Designing a minibinder for bacterial 2-C-methyl-D-erythritol 2,4-cyclodiphosphate synthase

The target sequence is: MDGGNSFKIRVGLGYDVHPFQEGRDLFLGGVKIPFQKGLKGHSDGDVLIHAIADALLGASALPDIGYFFPNDDKSMEGISSVVILKRVKDLLEEKGVNIINIDSIIIAEEPKILPFRDKIIKNLSSILEIPESSLNIKATTNEKLGFIGRGEGIAVFAVALVSFQ

The starting binder sequence is: QYKYEKKYKNAYIYAYEGKNYSIYLQGEKGKKTKYYVVLYTEDGSDLWEFKDEEEALALFEELVAAVEAAEAQ

Predicted structure:
Amino acid sequence: MDGGNSFKIRVGLGYDVHPFQEGRDLFLGGVKIPFQKGLKGHSDGDVLIHAIADALLGASALPDIGYFFPNDDKSMEGISSVVILKRVKDLLEEKGVNIINIDSIIIAEEPKILPFRDKIIKNLSSILEIPESSLNIKATTNEKLGFIGRGEGIAVFAVALVSFQ
Amino acid sequence: QYKYEKKYKNAYIYAYEGKNYSIYLQGEKGKKTKYYVVLYTEDGSDLWEFKDEEEALALFEELVAAVEAAEAQ
């Protein structure tokens, strides 16, 4: 380790996309969203948590979420994504990584995200143990273009800034 | 009585799915070194971590009893 008290700042990027699936609940940021269908996935399909987790892992120079939670590991089938995020947070703590801020954007035609934004920020803030002011969640449609625009799923980009010593 | 969700069999040990609340007891198959209790409410989620399955089960059962009492009101 550099003995000069250097302060290292790193950025990470996360992207995830999940198709809709009938008969599932919709989870975004660990919040159950009222909607007629949810997202398909090996876990509960929380695409917002998955993108944030990958951004945090990337900023920490760690393997992506698929390395830690493989899709072919049947012991993880159905795991709640809030557990995944807690595991990622614990790993960052073990590595001495501090979260500075997280920005994200949810790309979806439906549902509208704005009514749930504050609940999602509060929930993620609690799991990650960071101030709500360190999290942002934005939403946009895909203007009816492509597979997101046809209502086939939800995509999320997330960016995380971290520090460590 | 709480329910075990068959299609999530390996991550779930127990599941309760009520009208307004869902509670899950989860652990990793084969390693079972950590156990998680997750409560979903209309306002978000709460998570507890345990090394001991019996302690996790005790909290799970306590939460289920509390939720059933609240939904009976």

Every structure and outcome here is a computational prediction, and none comes from an assay.

Design 1. We begin with N10->G, S22->F and E54->A, and their predicted effect on binding is neutral. In a binder loop, G10 replaces side-chain packing against target K74 with a backbone hydrogen bond. On strand 3, F22 gives up a hydrogen bond to target K32 and lies against K32 and D25 instead. Helix position 54 makes no lasting contact either way. These may be even trades, and we keep the starting sequence as our parent.

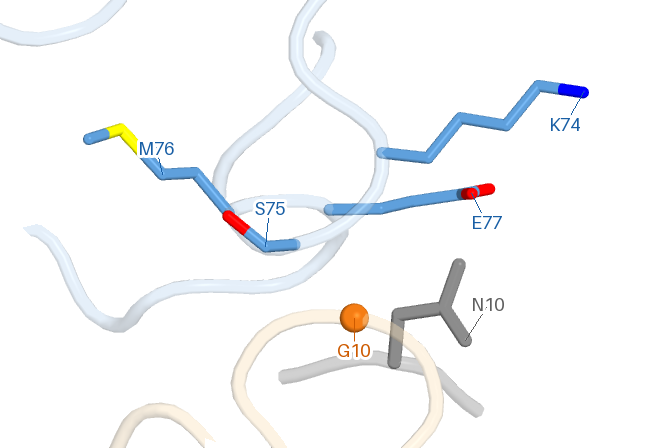
N10->G near target K74, S75, M76 and E77, with the old side chain gray, the new one orange and target residues blue. In every panel, a dashed line is a polar contact in that particular model; the discussion ignores those that don't recur across predictions.

Design 2. Y24->W, on strand 3, likely makes the binder neither tighter nor looser than the parent sequence. The tyrosine only grazes target S80, while the larger tryptophan reaches D44 and G78. But binder A11 loses its hold on target M76, E77 and I79, which may cancel the gain.

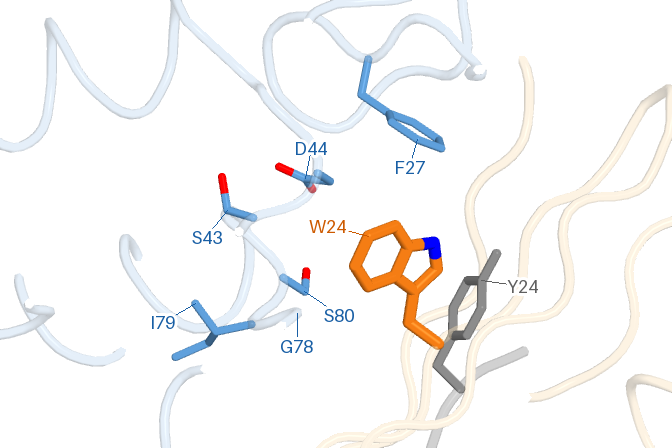
Y24->W near target D44, G78 and S80.

Design 3. If I had to sum up the prediction for Y8->F with S45->N, it'd be much worse. Loop residue F8 picks up a contact with target E77. On strand 5, the serine hydrogen-bonds to target N123 and the backbone of target G30; asparagine keeps N123 and meets V82, but loses G30. I suspect the small serine fits this spot better, though the changes aren't tested separately.

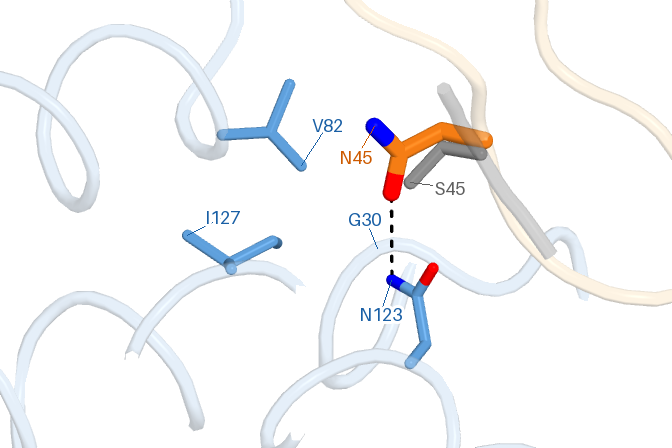
S45->N near target G30, V82 and N123.

Design 4. What E28->I with Y40->S does to predicted binding is essentially nothing. On strand 3, I28 swaps a salt bridge with target R87 for packing against I79 and R87. On strand 4, S40 still touches target F27 but no longer G30, and binder S45 loses its bond to that glycine too. A gain at one position could be masking a loss at the other.

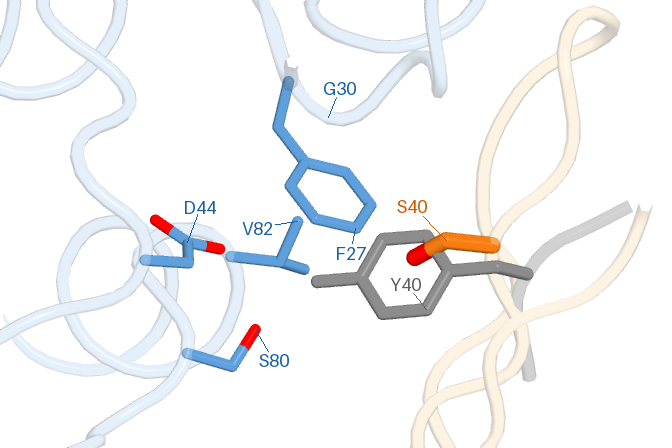
Y40->S near target F27 and G30.

Design 5. With E28->L in place, the binder is predicted to outbind the parent sequence. The salt bridge to target R87 goes again, and leucine settles against F69, M76 and R87 itself. Covering these largely greasy side chains is plausibly worth more than a charge pair that water competes for. This becomes our parent sequence.

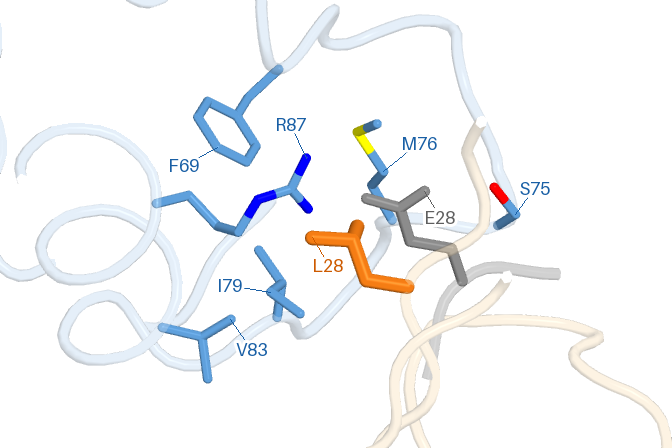
E28->L near target F69, M76 and R87.

Design 6. The predicted effect of V38->Y on binding is strongly negative. The valine, on strand 4, rests against target V82. Tyrosine meets S80 instead, and the whole binder shifts, gaining hydrogen bonds to target D25 and K32 while binder N10 and A11 lose contacts along target S75 to E77. The ring is probably too big for the valine's space.

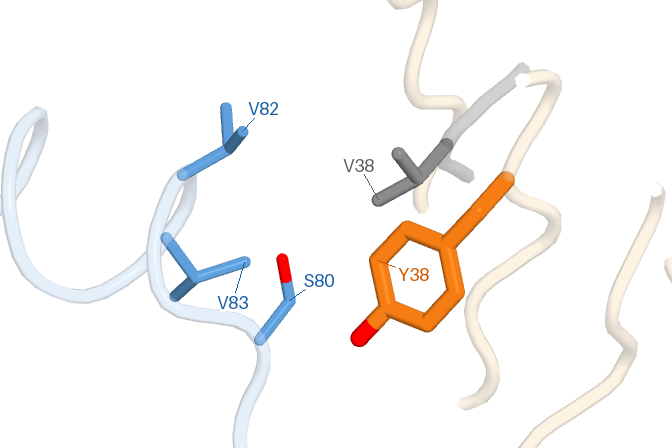
V38->Y near target S80, V82 and V83.

Design 7. E49->R, on strand 5, likely makes the binder looser than the parent sequence. Glutamate forms a salt bridge with target K86 and sits near the like charge of D90. Arginine reverses that, pairing with D90 and facing K86. It looks like an even swap, so I infer that K86 is the more important charge to complement.

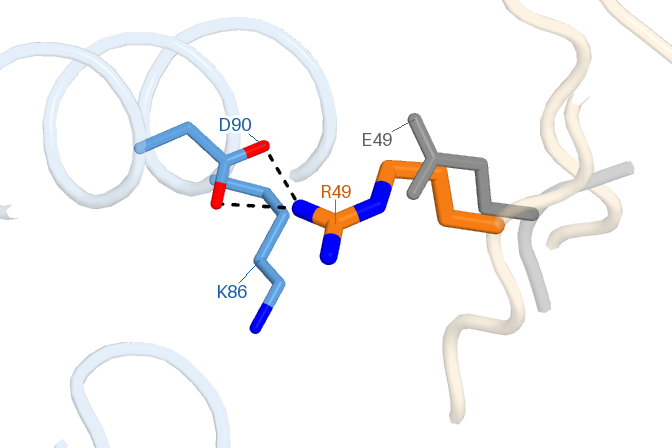
E49->R near target K86 and D90.

Design 8. Now take N10->G, G30->L and L47->I together: in a word, the prediction is better. G10 only brushes the target loop where asparagine lay against E77. Binder loop position 30, previously without a steady partner, now puts leucine against target R87. On strand 5, I47 keeps the leucine's contacts with target V83 and K86 and adds V82. The extra nonpolar packing is a reasonable explanation, but no single change can take the credit. All three go into the parent sequence.

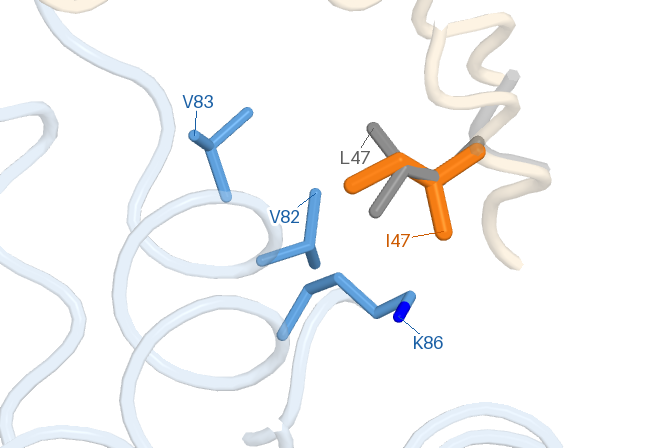
L47->I near target V82, V83 and K86.

Design 9. What Y36->N, D43->I and I47->N do to predicted binding is reduce it sharply. On strand 4, N36 still meets target V83 and adds a hydrogen bond to R87. Loop position 43 loses its salt bridge with target K119, and N47 hardly reaches V82, V83 or K86, where isoleucine sat snugly. Polar side chains probably cover this helix's valines poorly, though the lost charge pair may matter too.

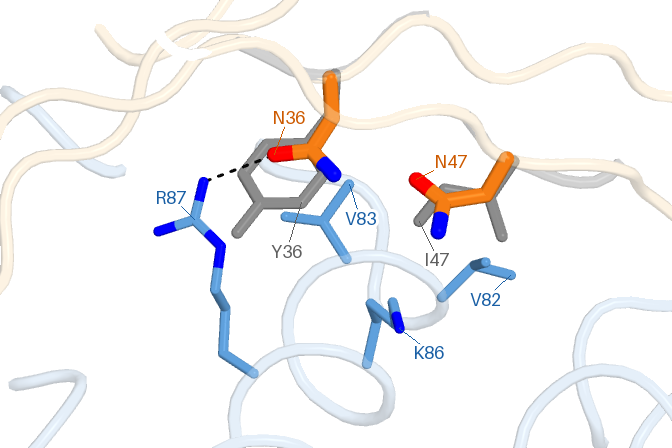
I47->N and Y36->N near target V82, V83, K86 and R87.

Design 10. With A11->P and Y24->R in place, the binder is expected to underperform the parent sequence. The backbone of A11 hydrogen-bonds to target S75 and E77. Proline, which has no amide hydrogen to donate, makes neither bond and lies against G78 and I79. R24 only skims target S80, and binder Q26 loses its bonds to the backbone of G78 and S80. Disrupted pairing with this target loop is the likely cost.

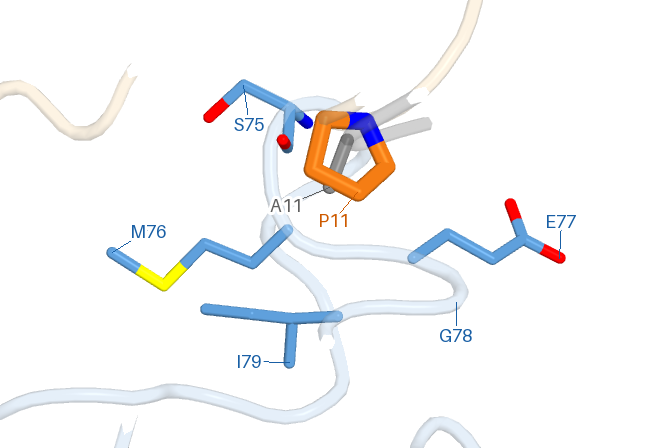
A11->P near target S75 through I79.

Design 11. The predicted effect of L28->K, L30->Q and E42->A on binding is negative. The leucines had covered target F69, M76 and R87, and neither polar replacement finds a steady partner. Loop position 42 keeps its backbone hydrogen bond to target K119, so the lost packing seems the better explanation, consistent with design 5.

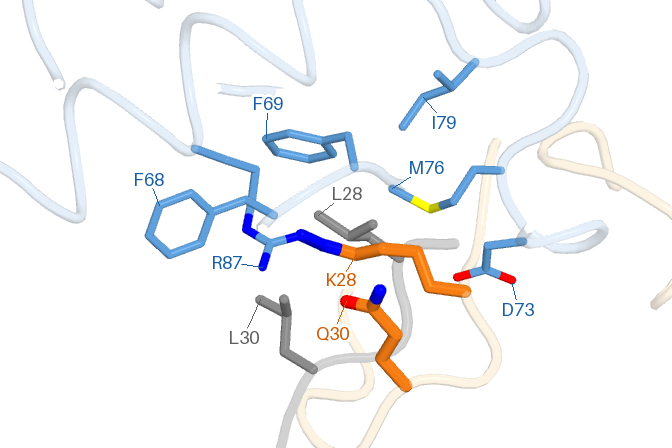
L28->K and L30->Q near target F69, M76 and R87.

Design 12. Y12->R likely leaves the binder neither tighter nor looser than the parent sequence. In this loop position, arginine preserves the hydrogen bond to the backbone of target G78 but not the ring's packing, and binder Q26 loses its own bond to G78. The ring seems dispensable.

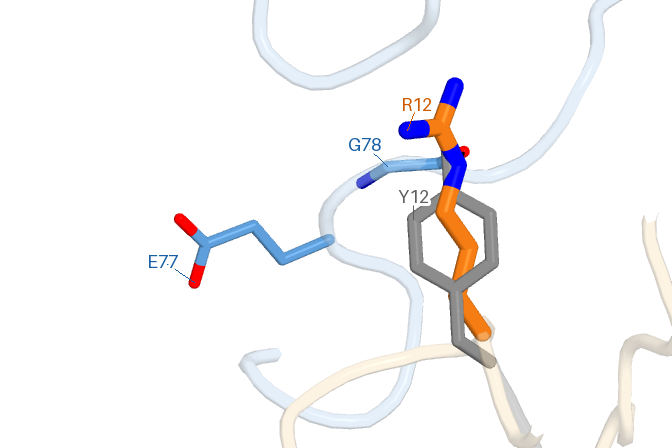
Y12->R near target E77 and G78.

Design 13. My one-word summary of the prediction for Y12->M with S22->L is better. M12 gives up the hydrogen bond to target G78 and only grazes the loop. L22 reaches target F27, where serine had no steady partner in the parent. Binder L28 also gains target I79, and I47 moves from V83 and K86 toward I127. The new hydrophobic contacts may be responsible, although we can't separate the two changes. Both carry forward.

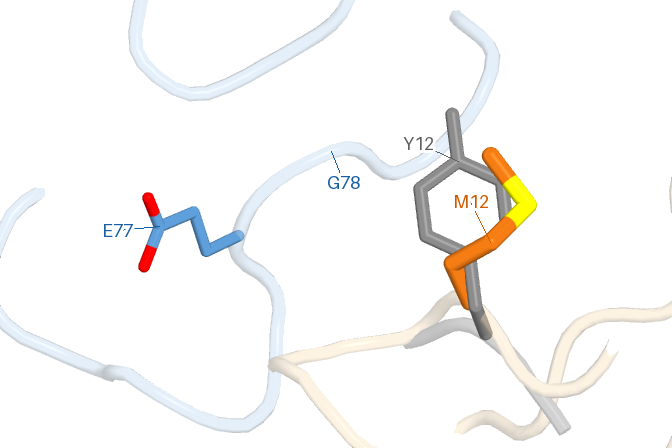
Y12->M near target E77 and G78.

Design 14. What the variant with Y36->F, S45->R and I47->L does to predicted binding is reduce it greatly. F36 extends from target V83 to K86 and R87. R45 keeps the bond to target G30 and spreads over F27 and V82, but loses the hydrogen bonds to N123. L47 trades target V82 and I127 for K86, and binder L22 comes away from F27. As in design 3, a bigger residue at 45 is a suspect, again without being isolated.

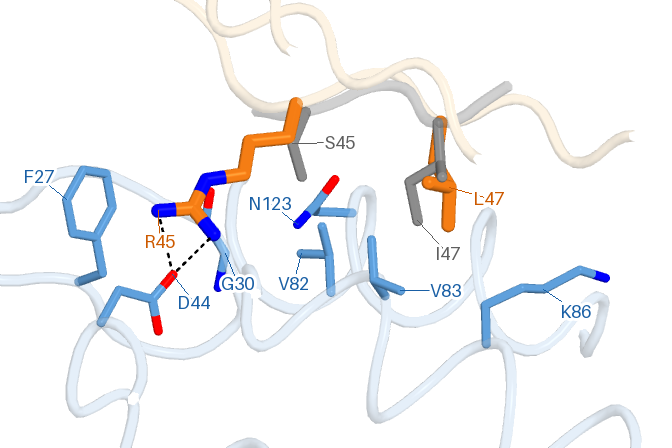
S45->R and I47->L near target F27, G30, V82, K86 and N123.

Design 15. With K19->D in place, the binder appears to match the parent sequence in predicted binding. Neither residue at this loop position holds steady contact with the target, which may be why reversing the charge is tolerated. Binder Y40 loses a hydrogen bond to target S80 at no evident cost.

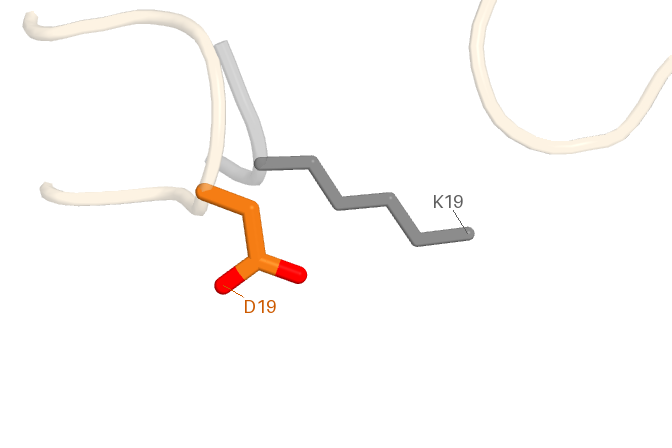
K19->D, with no target residue close enough to draw.

Design 16. The predicted effect of V37->I, L57->I and E61->M on binding is neutral. Position 37 is on strand 4 and the others are on the binder's helix. None has a lasting target contact before or after, and the parent sequence stays.

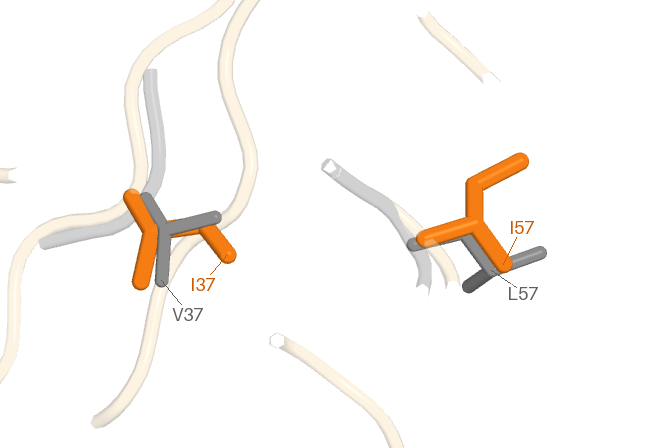
V37->I and L57->I, with no target residue close enough to draw.

So our best is design 13, carrying N10->G, Y12->M, S22->L, E28->L, G30->L and L47->I. It is predicted to bind far better than the starting sequence, with a confidently modelled interface.

Its sequence is: QYKYEKKYKGAMIYAYEGKNYLIYLQGLKLKKTKYYVVLYTEDGSDIWEFKDEEEALALFEELVAAVEAAEAQ

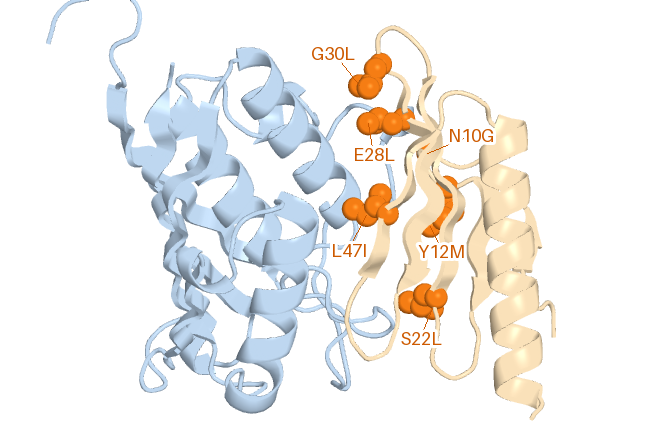
The final complex, with the target pale blue, the binder pale orange and side chains that differ from the start as orange spheres.

What does this target want? The predictions favor nonpolar side chains on the binder's sheet and adjoining loop. The clearest case is leucine at 28, against target F69, M76, I79 and R87. With less direct evidence, they favor L22 and Y40 against target F27, L30 against R87, Y36 against V83, and I47 against V82 and I127. Binder position 38 does better with a compact valine on target V82 than with tyrosine.

Around that packing, the favored designs keep specific polar contacts: the backbone of binder A11 with target S75 and E77, Q26 with target G78 and S80, a small S45 with target G30 and N123, and an acidic E49 with target K86. The predictions argue against a large ring at 38 and arginine at 49. From combined changes, they also caution against proline at 11, larger residues at 45, and polar ones at 28, 30 and 47.